Mutating a nanobody against a ProQ/FINO family protein

The target is a ProQ/FINO family protein from Providencia alcalifaciens: MSLEEAIAVLSEYSPNLFPNGQLRPMAIGTRGALFADKKEQELSISYKKIKRCLAAISHSVKYRTTIMPDAVRFDKDGQPSGVVTELDVADTLKRIQKLAK

The starting nanobody, numbered sequentially like the target: QVQLVESGGGLVQAGGSLRLSCAASGFTVSEVNVAWYRQAPGKEREWVAAIQIYDDSTKYADSVKGRFTISRDNAKNTVYLQMNSLKPEDTAVYYCYVLLELVYWGQGTQVTVSA

Predicted complex (target, then binder):
């Protein structure tokens, strides 16, 4: 699925995660929080589709460029929840290198 | 290939101004977030400012807010840091940063603010 599709799908169910479609670092545990919302609210989106949307976003250049040391992370409700660490930057770099051909 | 080249540093008296430039090649500055960091001798590198790809929105560290302005000139593929009301504690090597396929830092430009 495309990046724009993934943002649109998640924004329908969690509109405060990426306000105005603008990507920013997600809080640790965002996947679990979205899964809990799906279960508690009986949302029509599948767990598989939530995972596919998050993968499309996290693998995108537009998301990965937000991963800068000390950048604030935001939870699904739009609240500050942690910061990007040097370890997070290193993990992001490993994922980029793994995807490189 | 990808390069970041900082320039514009120098010696300036407290209360003065400098404009730093981060000239980019090998990628387009409007398509990624660009940040400035600084490192004073014996201290850890700290974040200063960032310009984001959405609507050129800008963020600043509390210590520089109101004094520094980050901006982007897409035609020149360059990011700037306008530094006003400089203080001796602003003395540092200033680096620009991007994350692409690798972490890229420039070589840095020295800013020295004398009392």
């Amino acid at each position: 699925m495309s990046l724009e599709e993934a943002i649109a799908v998640l924004s329908e169910y969690s509109p405060n995660l990426f306000p105005n479609g603008q990507l920013r670092p997600m809080a640790i545990g965002t996947r679990g929080a979205l899964f809990a919302d799906k279960k508690e609210q009986e949302l029509s989106i599948s767990y598989k589709k939530i995972k596919r949307c998050l993968a499309a976003i996290s693998h995108s250049v537009k998301y990965r460029t937000t991963i800068m040391p000390d950048a604030v992370r935001f939870d699904k409700d739009g609240q500050p929840s942690g910061v990007v660490t040097e370890l997070d930057v290193a993990d992001t770099l490993k994922r980029i290198q793994k995807l490189a051909k | 290939q990808v390069q970041l080249v900082e320039s514009g540093g120098g010696l300036v008296q407290a209360g003065g101004s400098l404009r730093l430039s981060c000239a980019a090649s090998g990628f387009t500055v409007s398509e990624v977030n660009v940040a400035w960091y600084r490192q004073a001798p014996g201290k850890e590198r700290e974040w200063v400012a960032a310009i984001q790809i959405y609507d050129d929105s800008t963020k600043y560290a509390d210590s520089v807010k109101g004094r520094f302005t980050i901006s982007r000139d897409n035609a020149k593929n360059t990011v700037y840091l306008q530094m006003n009301s400089l203080k001796p504690e602003d003395t540092a090597v200033y680096y620009c940063y991007v994350l692409l396929e690798l972490v890229y830092w420039g070589q840095g430009t020295q800013v020295t603010v004398s009392a």

All structures and binding outcomes here come from computer prediction, not measurement.

How do Y97→I and L100→I together change the starting nanobody's predicted binding? They erode it. In CDR3, Y97 hydrogen-bonds to the target's I67 backbone and lies against M68 and P69, while L100 grazes I96. The mutant has no reliable placement, and neither mutation can be blamed separately. The starting design remains the current lead.

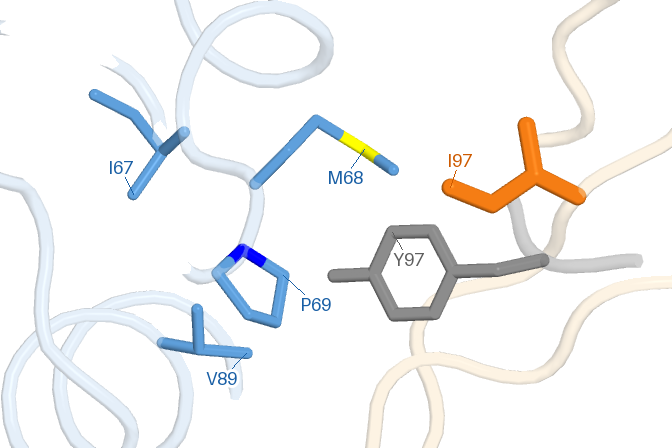
Y97→I beside the target's I67, M68, P69 and V89, with the old side chain gray, the new one orange and target residues blue. Here and below, any dashes link polar atoms that lie close in one sampled model; some don't hold up in repeat predictions, and the text doesn't count them.

Is predicted binding lower or higher after E101→D? Lower. E101 in CDR3 only brushes the target's L93, I96 and Q97. Aspartate keeps the charge on a shorter chain, yet the complex becomes uncertain, which such faint contacts do not explain. The mutation is dropped.

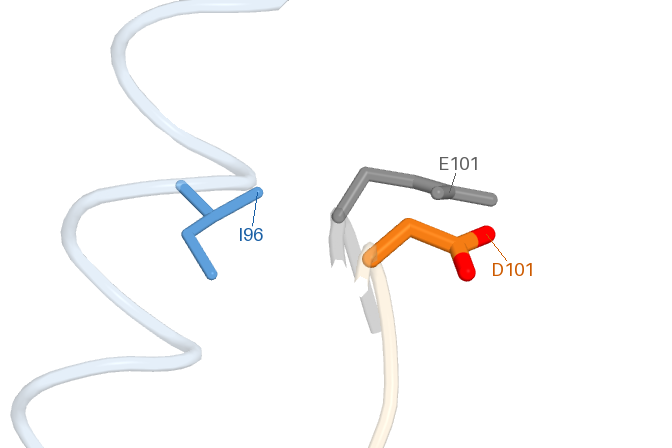
E101→D with the target's I96.

Can L99→I be regarded as beneficial for engaging the target? Yes, it is predicted to help. This CDR3 residue trades the target's T92 and I96 for R64, T65 and L93, and the nanobody's A35 gains contact with M68. Branching nearer the backbone may fit better between these helical residues. This mutant becomes the current lead.

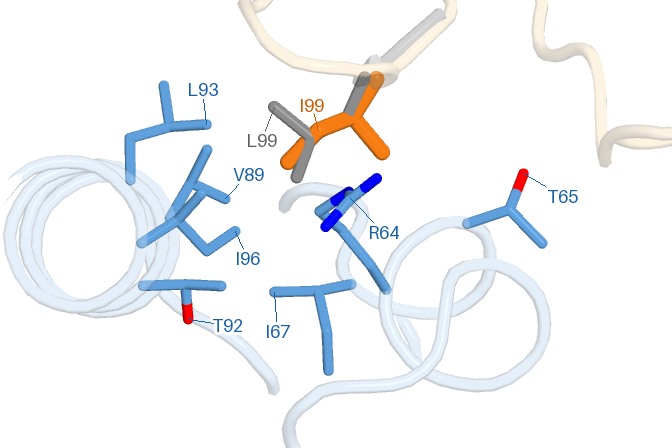
L99→I among the target's R64, T65, I67, T92, L93 and I96.

What does L102→I do to modelled binding? It weakens it sharply. L102 in CDR3 skims the target's L93 and Q97, and with isoleucine no dependable pose emerges. The earlier branch may disturb the loop's shape, so leucine stays.

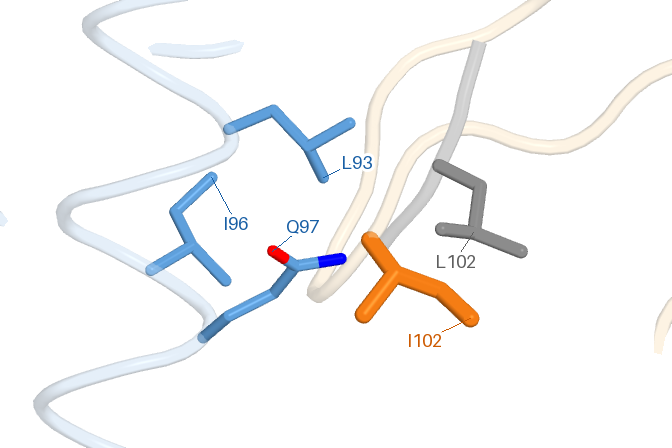
L102→I near the target's L93, I96 and Q97.

Is binding expected to be lower or higher with N33→A and E101→D together? Higher. In CDR1, alanine keeps asparagine's backbone hydrogen bond to the target's T65 and its contact with M68, but no longer packs against T65. Residue 101 moves from lightly touching L93 to lightly touching V61 and I96.

The pose shifts. The nanobody's W47 meets the target's P69, A50 meets M68, and Q52 hydrogen-bonds to the T66 backbone, while Y37 lets go of P69 and Y54 loses its bond to the L23 backbone. E101→D fared poorly alone, but in an earlier background, so the credit cannot be divided. Both mutations enter the current lead.

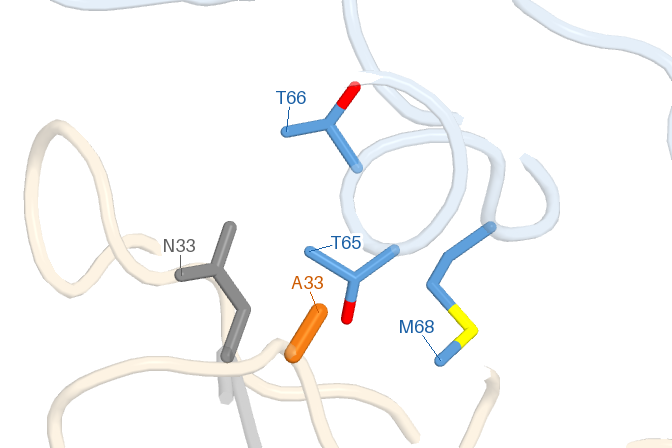
N33→A beside the target's T65, T66 and M68.

Does I99→P benefit predicted engagement? No, it is highly detrimental. I99 rests against the target's R64, L93 and I96 and makes a backbone hydrogen bond to T65. With proline, the nanobody has no convincing placement. The ring probably constrains CDR3 and cannot fill the same space, so isoleucine is retained.

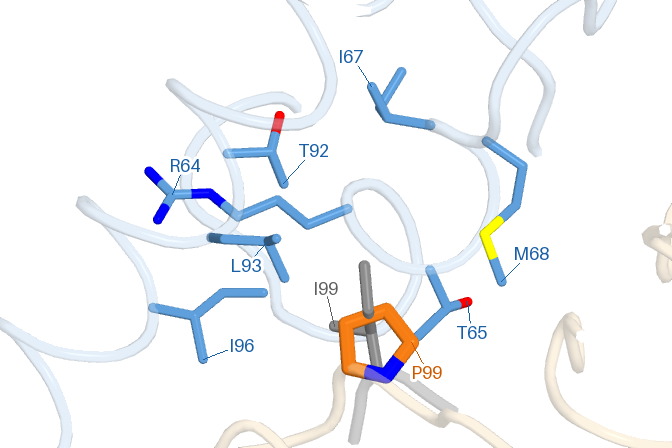
I99→P amid target residues including R64, T65, L93 and I96.

How does L100→I, on its own, change computed binding? It erodes it severely. L100 now sits against the target's V61, and the mutant lacks a trustworthy pose. The two side chains are similarly hydrophobic, which suggests that shape matters here. Leucine is kept.

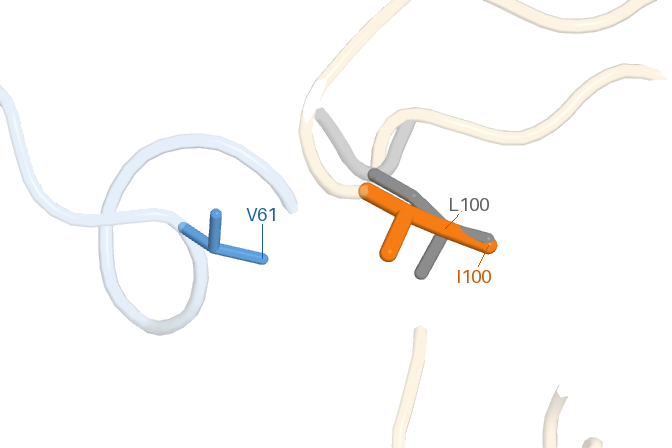
L100→I next to the target's V61.

Is predicted binding lower or higher after A50→I? Much lower. A50 in CDR2 presses its methyl group against the target's M68. The mutant cannot be placed with confidence, plausibly because isoleucine crowds a close fit. Alanine stays.

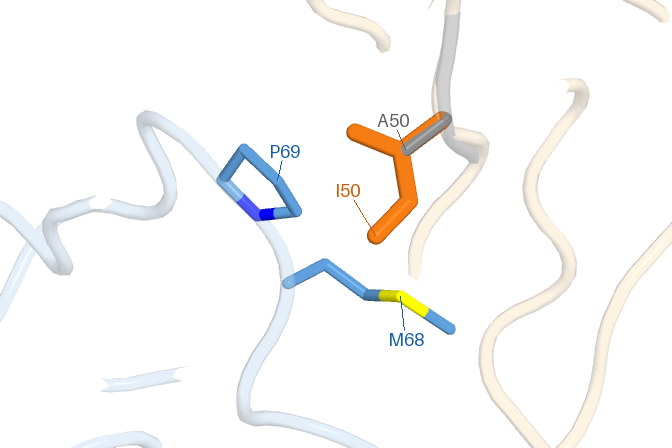
A50→I, overlaid on the earlier design's pose, with the target's M68 and P69.

Is V103→S beneficial in the prediction? No, it does great harm. V103 in CDR3 makes a hydrophobic contact with the target's L93, and with serine the binding mode is unresolved. A small polar group is probably a poor partner for leucine. The current lead stands.

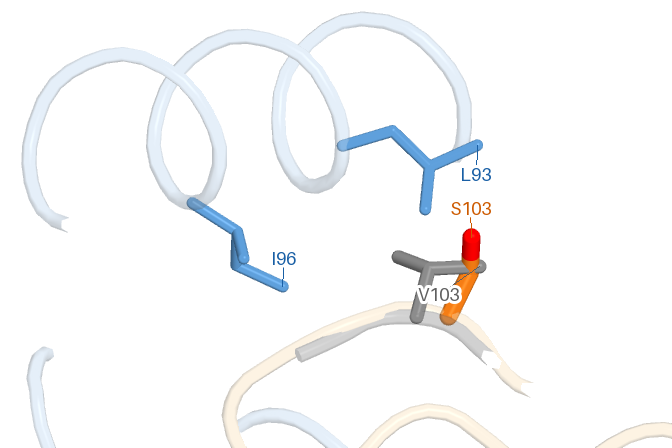
V103→S near the target's L93 and I96.

How does V103→W affect modelled binding? It reduces it greatly. Tryptophan still lies against the target's L93, but the nanobody's K59 loses contact with the target's D70. Together with the serine result, this suggests a need for a compact nonpolar side chain. Valine remains.

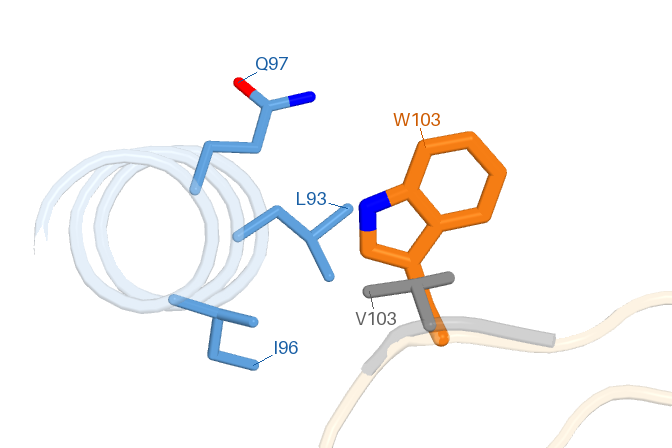
V103→W beside the target's L93, I96 and Q97.

Is binding computed to be lower or higher after I53→S? Higher. I53 in CDR2 leans on the target's T66, whereas serine has no lasting contact. The nanobody's A33 now bonds to the target's T65 backbone to backbone, and I99 loses its bond to T65. Removing bulk may let the neighbouring CDR1 settle more favorably. The current lead takes on S53.

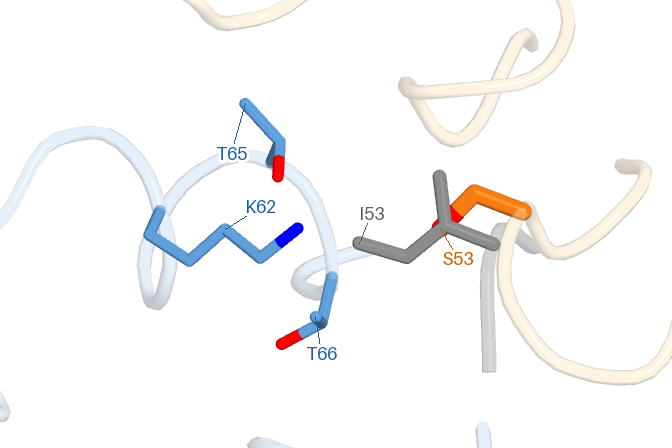
I53→S with the target's K62, T65 and T66.

Can S57→V be expected to help engagement? No, it is detrimental. S57 in CDR2 just reaches the target's M68, and valine makes no consistent contact. The nanobody's L100 regains the target's V61, but A33 reverts to its earlier kind of bond with T65. That reversal may outweigh the gain, and serine is kept.

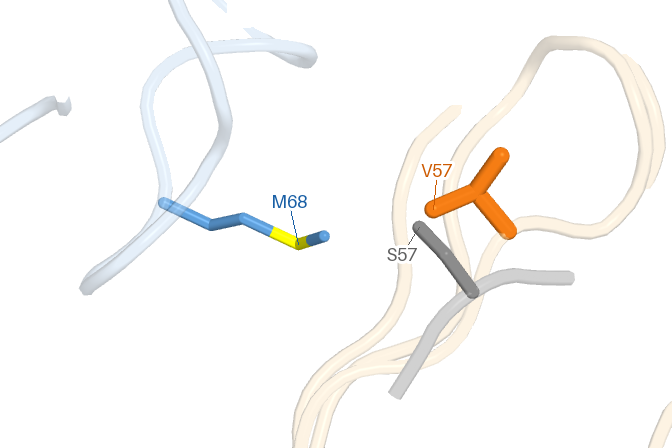
S57→V near the target's M68.

What does Y97→M do to predicted binding? It boosts it greatly. In the shifted pose, Y97 only grazes the target's V89 and L93, and methionine holds no persistent contact. The gains come elsewhere: the nanobody's W47 reaches the target's E86, and V103 reaches I96. A slimmer, flexible side chain may allow closer seating. This mutant becomes the current lead.

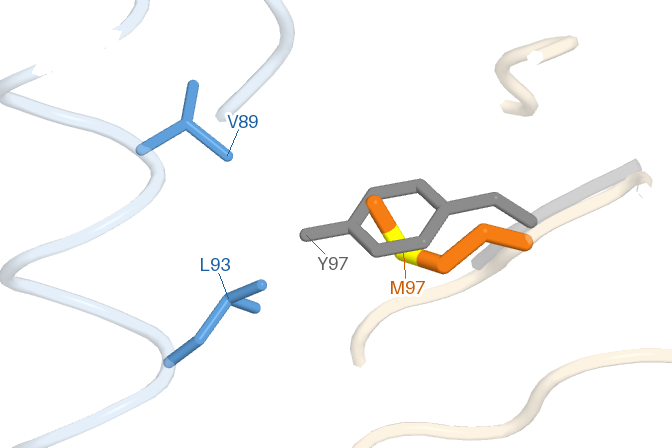
Y97→M with the target's V89 and L93.

Is modelled binding lower or higher after I51→L? Lower. Both side chains at this CDR2 position merely brush the target's M68, but the nanobody's I99 loses contact with the target's I67. The effect seems indirect, and isoleucine stays.

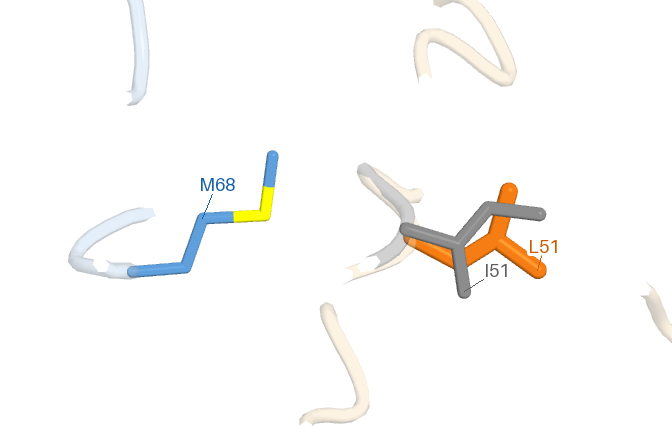
I51→L near the target's M68.

Is L100→E predicted to be beneficial? No, it is strongly detrimental. Leucine lightly touches the target's V61, R64, T65 and I96, and glutamate keeps all but I96. The nanobody's Q52 also stops packing against T66, and I99 against I67. Despite the nearby arginine, a charge seems ill suited here. With the isoleucine result, this points to both leucine's shape and its nonpolar character, and it is retained.

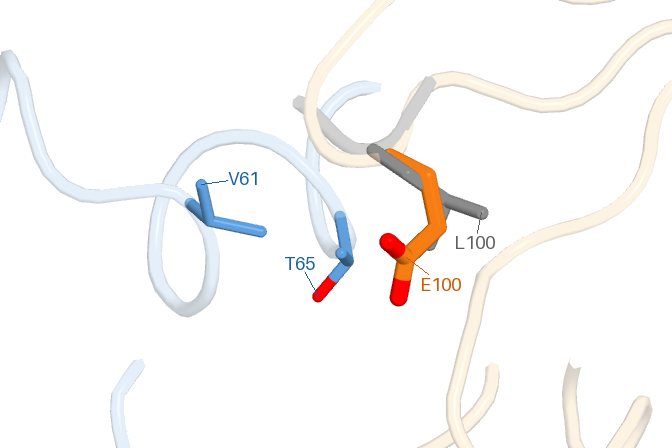
L100→E beside the target's V61 and T65.

How do Q52→E and D101→S together change expected binding? They erode it severely. Q52 hydrogen-bonds to the target's T66 backbone and rests against T66 and M68. Glutamate keeps only the T66 packing, perhaps because it lacks the amide hydrogen-bond donor. S101 still brushes the target's V61 and I96 but loses aspartate's light touch on R64.

The nanobody's A35 and M97 gain the target's M68, and I99 gains T65, but the A33–T65 backbone bond and the W47–E86 and I99–I67 contacts disappear. Neither mutation's share is isolated, and both are dropped.

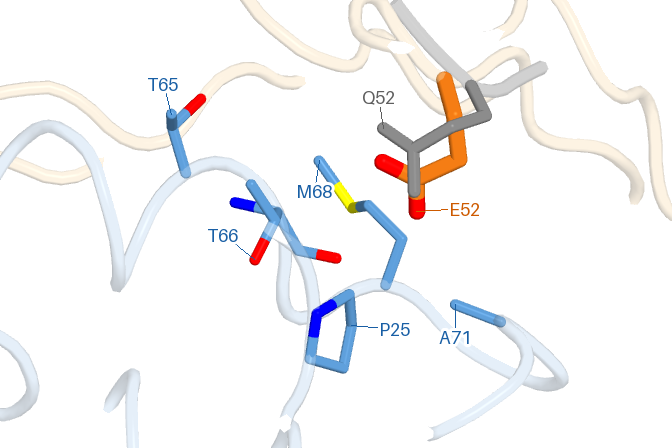
Q52→E among the target's P25, T65, T66, M68 and A71.

The best design carries N33→A, I53→S, Y97→M, L99→I and E101→D. It has a confidently modelled interface and is predicted to bind far better than the start.

Its sequence is: QVQLVESGGGLVQAGGSLRLSCAASGFTVSEVAVAWYRQAPGKEREWVAAIQSYDDSTKYADSVKGRFTISRDNAKNTVYLQMNSLKPEDTAVYYCMVILDLVYWGQGTQVTVSA

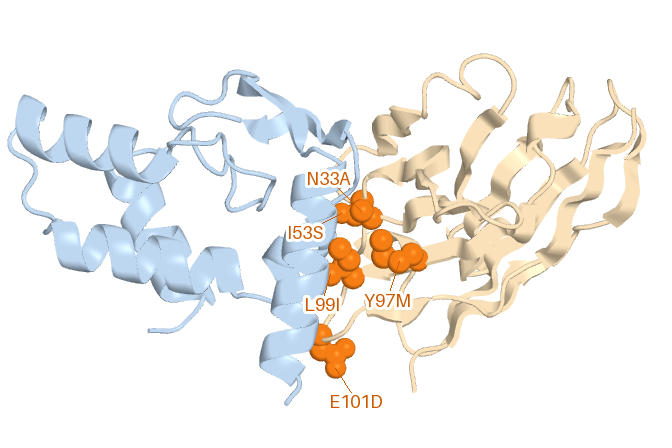
The final complex, with the target pale blue, the nanobody pale orange and side chains that differ from the start as orange spheres.

For this target, the predictions favor compact hydrophobic side chains against its helices: the nanobody's I99 on R64, I67 and L93, and V103 on L93 and I96. Around the target's T65, T66 and M68, they favor small residues and backbone hydrogen bonds, with the nanobody's A33 bonding to T65, V32 resting on T65, A50 fitting against M68 and Q52 bonding to T66. Larger side chains cover the edges: W47 on the target's P69, D70 and E86, K59 on M68 and D70, and Y54 on Q22, R24, P25 and T66.

In the final pose, the predictions also prefer serine at nanobody position 53 and methionine at 97, although neither holds the target directly. They disfavor bulk at 50, proline at 99, glutamate at 100, and a polar or oversized residue at 103. Even conservative swaps need care, since the predictions favor isoleucine at 51 and 99 but leucine at 100 and 102.